# Mutating a nanobody against a bacterial phosphoesterase

The target is a bacterial phosphoesterase, or possibly one domain of it: MSDASLVIGLISDTHGQVRADVHRALGGVAFILHAGDVCGDEVLMELDLIAPTIAVRGNCDDPDHPRLVRAIERVERGVRIHVSHGHELGVPTVDRLLAAYDADVIVYGHTHRPLFARAGARLVVNPGAAGPRRFDIVPSVARLTIGAGGAVDVELVELSA

The starting nanobody, numbered sequentially rather than by an antibody scheme: QVQLVESGGGLVQAGGSLKVSCAASGRDLRIYLVAWFRQAPGKEREFVSGIYDDGSTFYADSVKGRFTISRDNTKNTVSLQMDSLKPEDTAVYYCAARVEELYGTSPLSPSLYWGQGTQVTVSS

Computed backbone of the complex, before any changes:
Amino acid sequence: MSDASLVIGLISDTHGQVRADVHRALGGVAFILHAGDVCGDEVLMELDLIAPTIAVRGNCDDPDHPRLVRAIERVERGVRIHVSHGHELGVPTVDRLLAAYDADVIVYGHTHRPLFARAGARLVVNPGAAGPRRFDIVPSVARLTIGAGGAVDVELVELSA
Amino acid sequence: QVQLVESGGGLVQAGGSLKVSCAASGRDLRIYLVAWFRQAPGKEREFVSGIYDDGSTFYADSVKGRFTISRDNTKNTVSLQMDSLKPEDTAVYYCAARVEELYGTSPLSPSLYWGQGTQVTVSS
């Protein structure tokens, strides 16, 4: 019964847009963690339709927005998850993120570049930017899977539209 | 078992008005939010409007000021009043909702449900 995987949606830097393909890419996830630069309440509404959504504040977000927090810290099946936008560190490098946050999975945004890096048992994830297409950057999200034994895997999902 | 049923679509002249409705059928439901989407031939489905259980509403820029979403407190029904219709509003309109069944043997709750769609055609 309890051996089913937990799948969490990771999304960042939507900048006021939820691409139609996000509904496919994050379909079936248990909940969504948004790593900041939401830039519109409409984004939260569309994501809430897909799954319950928790979001951090990025540098473009209203600092007084009642739904946005500075960071998310959660434990899922014994896996500690930290989410922040990363702009608080200036240039959010893997080394700086690992030094700043004591978690098993560290999720961030800000750079608009997808990144998956392992440091021992720890994972640093940027799901990429999901919002308006930049000239040379393919929009993306990620799916974080936690197995019954706490094994962690992450999959990048590129968005076509 | 939860079903969403759209109604109220049809043919209307440009500049006219139409009201589409979405009714949720099922026993002892909690409806967290309802959203309308539309899809024109050859185009991707797009968000139109949404309403949360607390009454908060949101609109796509293309319909802001012309469309009004509302919830009927006495029925499990959400309506979209569409005024000042344009030919580019022609589409199949779908409702989608996150719904929790409050009892029974449902495997997962809350869940996402989609309606079958209702055609809206705006003639020039």
């Amino acid at each position: 019964m309890s051996d089913a995987s937990l799948v969490i949606g990771l999304i960042s830097d939507t900048h006021g847009q939820v691409r139609a393909d996000v509904h496919r890419a994050l379909g079936g996830v248990a909940f969504i963690l948004h790593a900041g630069d939401v830039c519109g309440d409409e984004v939260l509404m569309e994501l809430d339709l897909i799954a319950p959504t928790i979001a951090v504040r990025g540098n473009c977000d209203d600092p007084d927005h009642p739904r946005l927090v500075r960071a998310i810290e959660r434990v899922e099946r014994g896996v500690r998850i930290h989410v922040s936008h990363g702009h608080e560190l200036g240039v959010p490098t893997v080394d700086r993120l690992l030094a700043a946050y004591d978690a098993d999975v560290i999720v961030y945004g800000h750079t608009h570049r997808p990144l998956f890096a392992r440091a021992g048992a720890r994972l640093v994830v940027n799901p990429g930017a999901a919002g308006p297409r930049r000239f040379d950057i393919v929009p993306s999200v990620a799916r974080l899977t936690i197995g019954a034994g706490g094994a962690v895997d992450v999959e990048l999902v590129e968005l076509s539209a | 078992q939860v079903q969403l049923v759209e109604s109220g679509g049809g043919l209307v002249q440009a500049g006219g008005s139409l009201k589409v409705s979405c009714a949720a059928s099922g026993r002892d439901l909690r409806i967290y939010l309802v959203a309308w989407f539309r899809q024109a031939p050859g185009k991707e489905r797009e968000f139109v409007s949404g309403i949360y259980d607390d009454g908060s509403t949101f609109y796509a820029d293309s319909v802001k000021g012309r469309f009004t979403i509302s919830r009927d407190n006495t029925k499990n029904t959400v309506s979209l009043q569409m005024d000042s219709l344009k030919p580019e509003d022609t589409a199949v309109y779908y409702c989608a909702a996150r719904v929790e069944e409050l009892y029974g043997t449902s495997p997962l709750s809350p869940s996402l449900y989609w309606g079958q769609g209702t055609q809206v055609t705006v003639s020039s």

Every structure and effect described here comes from a computer prediction, not a measurement.

## P107K

Q: If we swap in P107K, is the binder predicted to hold the target any differently?

A: Yes, it holds on better in the model. This CDR3 position makes no steady contact with the target as either proline or lysine, so contacts do not explain the gain. Removing proline may let the loop settle differently. The candidate becomes the incumbent, the design on which the next mutation is made.

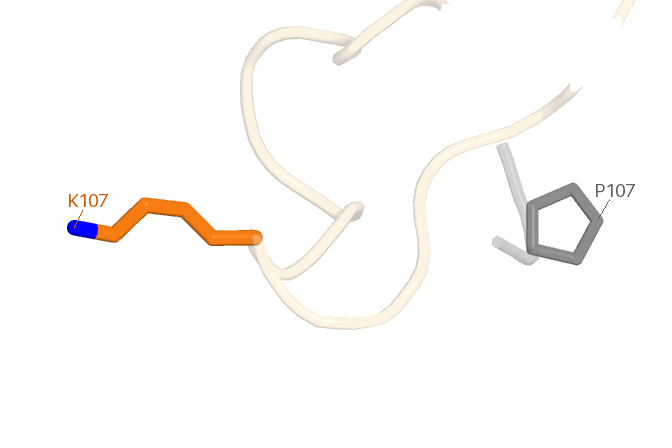
P107K, with no target residue near enough to draw; close-ups show old side chains in gray, new ones in orange and target residues in blue. Throughout, dashed lines are the polar contacts of just the one model drawn; only those that persist from model to model count as bonds in the text.

## A96V and L108W

Q: Rate A96V with L108W: do they help, hurt or leave predicted binding alone?

A: They hurt badly. In the incumbent's CDR3, A96 rests against target L49, while L108 has no lasting contact. With both enlarged, the model cannot place the binder reliably. Valine may crowd L49, or tryptophan may disturb the loop, but the two effects cannot be separated. The incumbent stays.

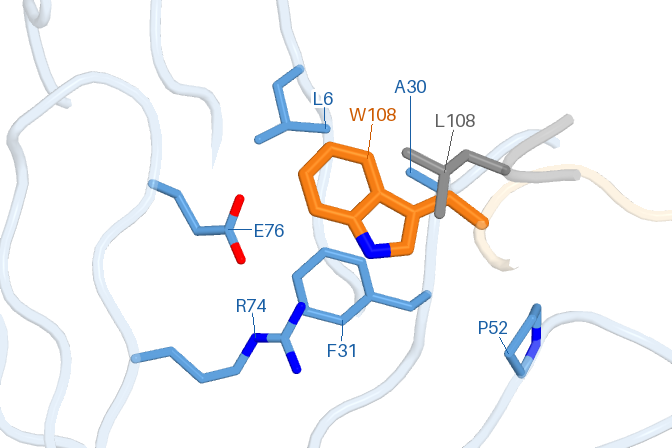
L108W near target L6, A30, F31, P52, R74 and E76.

## G50P and L108I

Q: Tell me whether G50P with L108I affects how the binder binds the target.

A: It seems to: predicted binding weakens sharply. Binder G50, in CDR2, only grazes target M45, and L108 makes no steady contact, yet the candidate has no dependable pose. Proline restricts the backbone and removes a hydrogen-bond donor, which could distort the strand beneath the interface, though L108I may contribute. Neither mutation is kept.

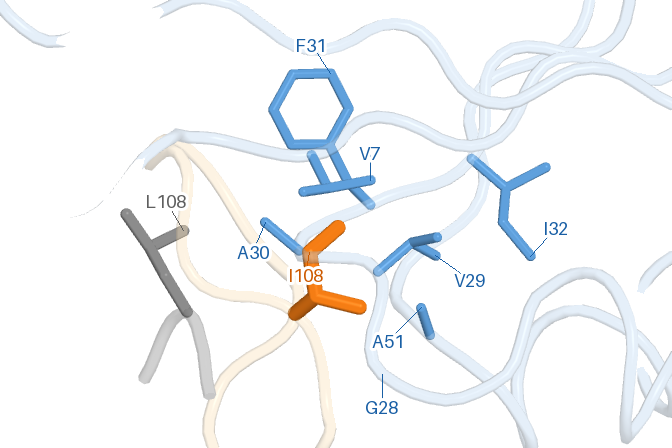
L108I, overlaid on the incumbent's pose, near target G28, V29, A30, F31 and A51.

## Y52L and R98Y

Q: Do Y52L and R98Y reduce predicted binding?

A: Yes, severely. The incumbent's Y52, in CDR2, lies against target M45 and D48 and hydrogen-bonds to D48 and R67. Its R98, in CDR3, leans on target L49. Leucine cannot make the tyrosine's hydrogen bonds, and tyrosine lacks arginine's charge and flexibility. Either change could be why no convincing complex forms, and both are dropped.

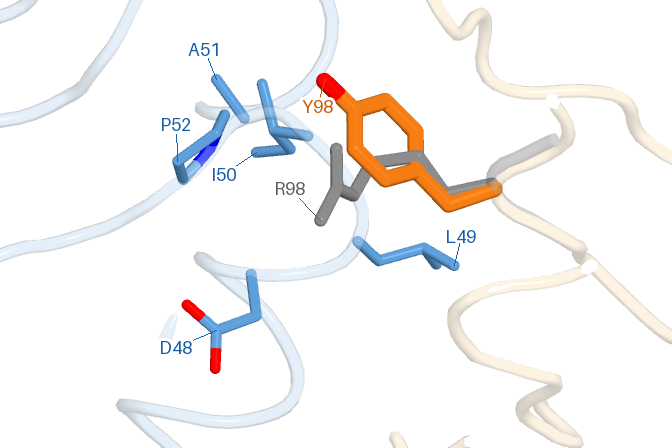
R98Y, overlaid on the incumbent's pose, beside target D48, L49, I50, A51 and P52.

## L108R and L112V

Q: With L108R and L112V swapped in, does the modelled grip change?

A: Yes, it becomes much stronger. In CDR3, L112 touches target L49, whereas the shorter V112 touches both L49 and I50. R108, like the leucine before it, finds no steady partner. Elsewhere, binder F37 picks up target H23 and binder R98 picks up A51, while binder L33 loses M45.

Valine may let the loop sit closer to the target's helix, and arginine may suit an exposed position better than leucine. The credit belongs to the pair, and this candidate is the new incumbent.

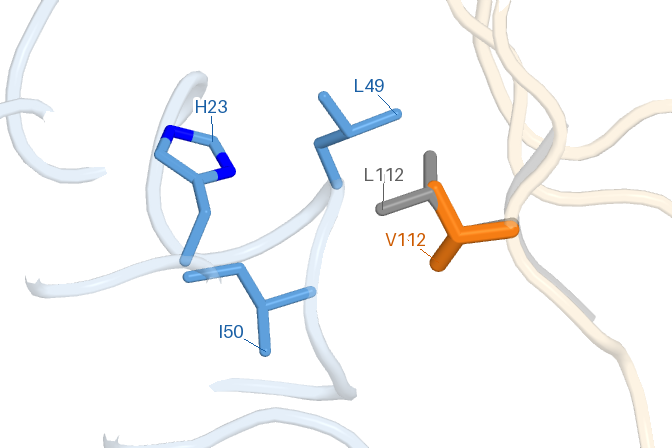
L112V with target H23, L49 and I50.

## R98F

Q: Is R98F expected to help, hurt or be neutral?

A: It hurts greatly. Binder R98 now hydrogen-bonds to the backbone of target D48 and lies along L49, A51 and P52. Phenylalanine keeps a nonpolar surface but cannot donate that bond, and the model finds no trustworthy pose. This lone mutation suggests that the site needs arginine's flexible stem and polar tip, which also fits the earlier result with tyrosine. R98 stays.

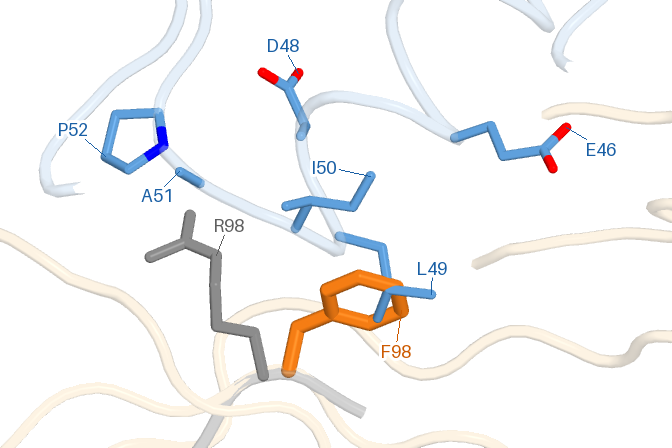
R98F, overlaid on the incumbent's pose, near target D48, L49, A51 and P52.

## L33F and I51L

Q: Tell me whether L33F with I51L makes a difference to binding.

A: It appears to: predicted binding is far weaker. In CDR1, L33 contacts target D48 and L49, while F33 contacts M45 and L49. In CDR2, I51L gives up a faint touch on target M45. Binder F58 gains target E42 and binder W114 gains L49, but binder F37 loses H23. The larger ring may shift how the binder sits on the helix, although I51L could also be responsible. The incumbent is unchanged.

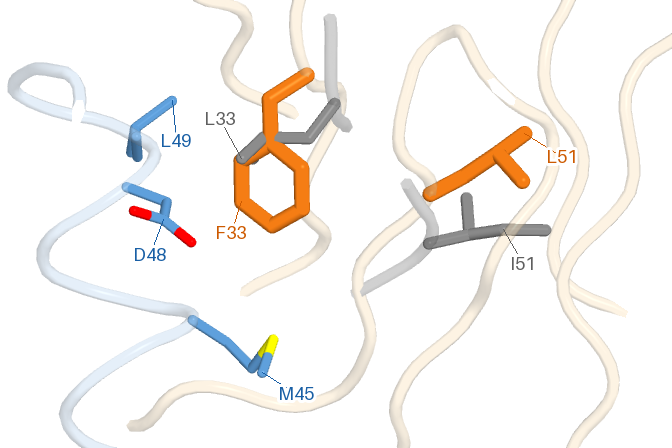
L33F and I51L with target M45, D48 and L49.

## F58A and S109P

Q: Do F58A and S109P weaken binding in the model?

A: No, they strengthen it. In CDR2, F58 touches target D41 and M45, and the much smaller A58 touches both of these plus E42. In CDR3, S109 has no steady contact, but P109 sits against target G28. Binder L33 regains M45, F47 gains E46 and K107 reaches L6, while R98 loses A51.

Removing a ring beside acidic residues may allow a closer approach, and proline may steady the loop. Their separate contributions are unknown, and both pass into the new incumbent.

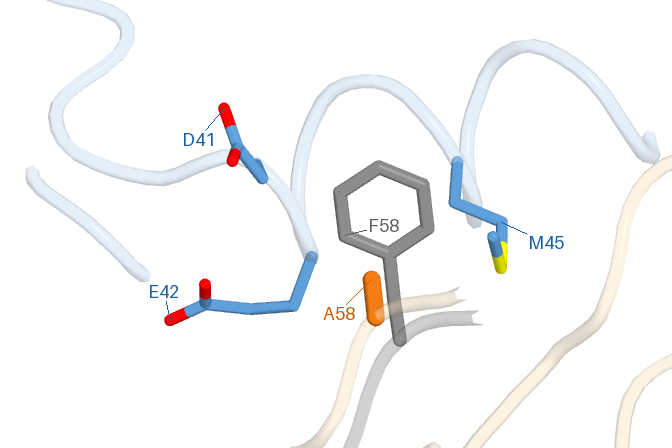
F58A beside target D41, E42 and M45.

## T105Y

Q: If T105Y goes in, does the binder hold on any differently?

A: Not really; predicted binding is about the same. Neither threonine nor tyrosine at this CDR3 position engages the target. Binder K107 is no longer close to the like-charged target R74, but that brings no evident benefit. The incumbent keeps T105.

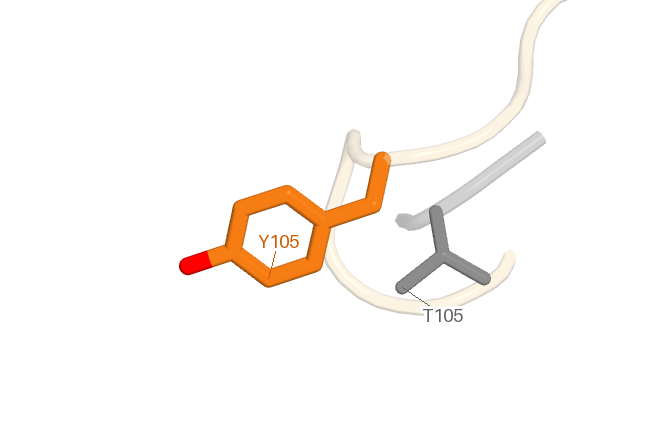
T105Y, with no target residue close enough to show.

## L102V

Q: How does L102V rate in the prediction: helpful, harmful or neutral?

A: Neutral. This CDR3 residue has no stable contact with the target before or after, so shortening it probably leaves the interface undisturbed. The mutation is not carried forward.

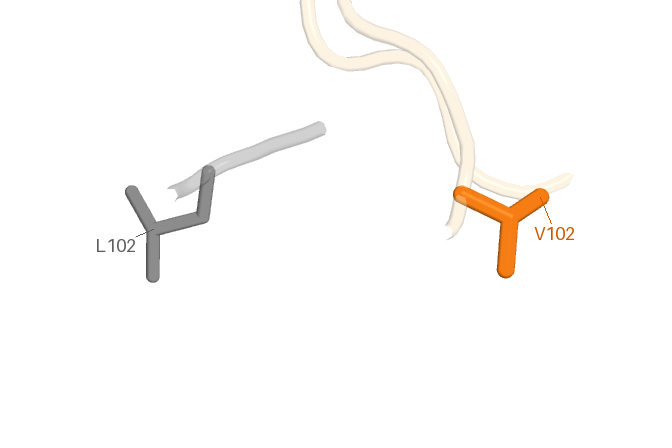
L102V, with the incumbent overlaid on the candidate's pose and no target residue in range.

## R30S and G104P

Q: Tell me whether R30S with G104P affects predicted binding.

A: It doesn't appear to. Position 30 in CDR1 and position 104 in CDR3 lack steady target contacts in both designs. Binder W114 loses its contact with target L49, with little overall effect. Losing a charge and stiffening the backbone seem tolerable at these sites, but the incumbent stays.

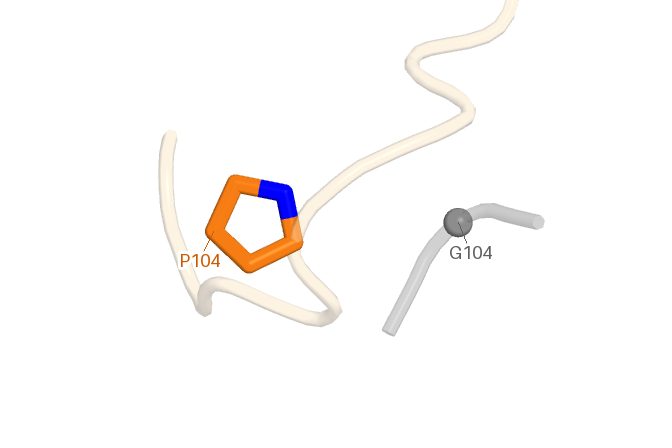
G104P, with the incumbent overlaid on the candidate's pose and no target residue nearby.

## A97W and P110V

Q: Do A97W and P110V lower predicted binding?

A: Yes, they lower it. Both lie in CDR3. Position 97 only brushes target L49, even as tryptophan, and V110 meets target A51 and P52 just as P110 does. Neighbouring binder P109, however, loses target G28. The consecutive prolines may hold the loop in a useful shape, or the tryptophan may displace it. Both mutations are set aside.

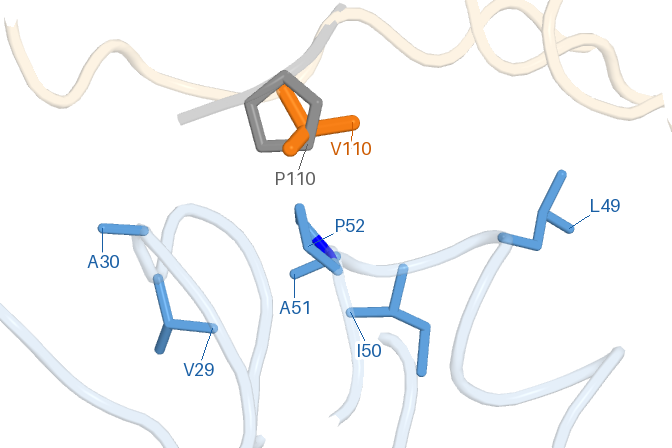
P110V near target V29, A30, I50, A51 and P52.

## L33I and A58M

Q: If we swap in L33I and A58M, does the predicted hold change?

A: Not really; it is much as before. Binder I33 keeps target D48 and L49 but loses M45, and M58 touches the same D41, E42 and M45 as alanine. Binder E44 gains a hydrogen bond to the backbone of target A20, V112 gains I50 and W114 gains H23.

Meanwhile, binder K107 loses its contact with target L6 and its salt bridge to E76, and moves away from R74. The gains and losses may cancel. The incumbent remains.

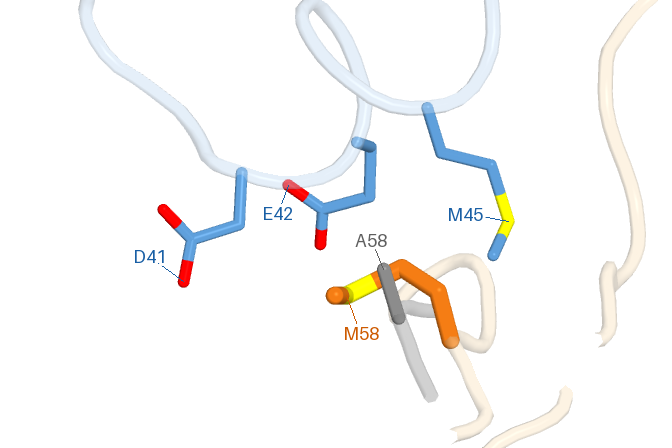
A58M beside target D41, E42 and M45.

## G50A and R108N

Q: Rate G50A with R108N: helps, hurts or neutral?

A: The pair hurts predicted binding heavily. Binder position 50 still only skims target M45, and N108 loses arginine's slight touch on target A30. Binder R98 regains A51, but binder E44 loses A20, and K107 draws away from L6 and R74. Even a methyl group at 50 may shift the binder, or the loop may depend on R108. Neither mutation is adopted.

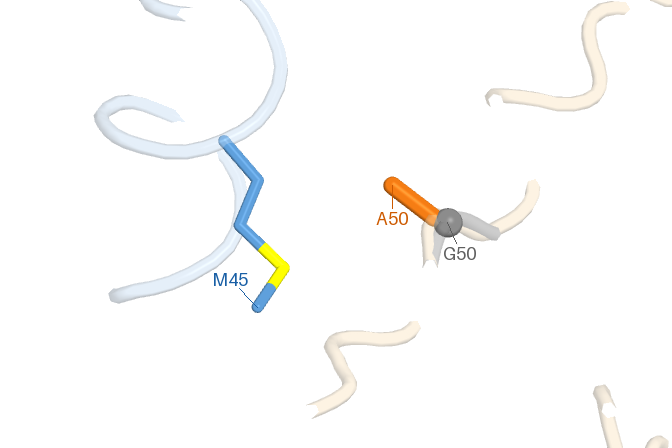
G50A next to target M45.

## G50K

Q: Tell me whether G50K affects how the binder meets the target.

A: It seems to: predicted binding drops steeply. Lysine might be expected to suit the target's acidic D41, E42 and E46, but replacing the glycine that grazes M45 leaves no credible pose. Proline, alanine and lysine at 50 all appear in much poorer candidates, and lysine does the damage alone. The likely reason is that there is no room for a side chain. G50 stays.

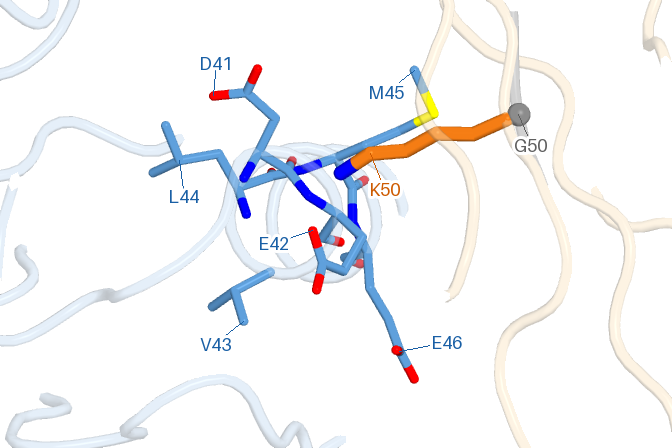
G50K, overlaid on the incumbent's pose, near target D41, E42, M45 and E46.

## The resulting design

The best design carries F58A, P107K, L108R, S109P and L112V. It has a confidently modelled interface and is predicted to bind far better than the starting nanobody.

Its sequence: QVQLVESGGGLVQAGGSLKVSCAASGRDLRIYLVAWFRQAPGKEREFVSGIYDDGSTAYADSVKGRFTISRDNTKNTVSLQMDSLKPEDTAVYYCAARVEELYGTSKRPPSVYWGQGTQVTVSS

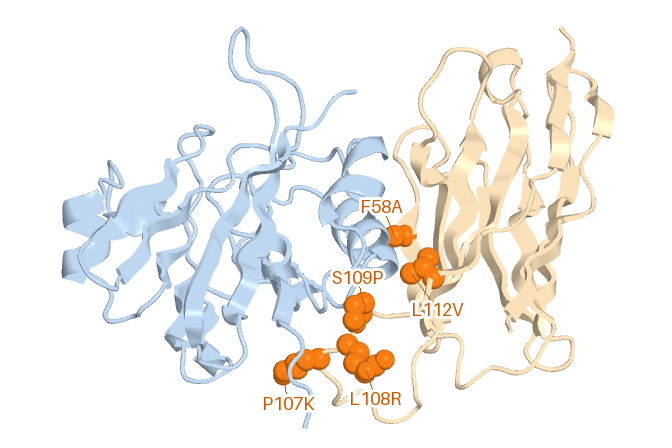
The final complex, with the target in pale blue, the binder in pale orange and side chains that differ from the start as orange spheres.

## What this target wants from a binder

The predictions favor close, largely nonpolar packing on the target helix bearing M45, D48 and L49. Binder L33, F37, A96, V112 and W114 gather around L49, while F47 and A58 cover E42 and M45. Position 58 needs no ring, and methionine is tolerated there alongside L33I.

They also favor polar anchors at target D48: binder Y52, which also bonds to R67, and R98, which bonds to the backbone. At the edge, binder P109 and P110 fit against target G28, A51 and P52, and K107 pairs with E76, though that salt bridge appears dispensable when other contacts form. R108 is worth keeping, but its own contribution is untested.

The predictions argue most clearly against replacing binder G50 or putting an aromatic residue at 98. Added bulk at 33, 96 or 97 and the loss of Y52 or P110 are also suspect, though each is seen only alongside another mutation. The substitutions tried at 30, 102, 104 and 105, which make no steady target contact, offer no predicted gain.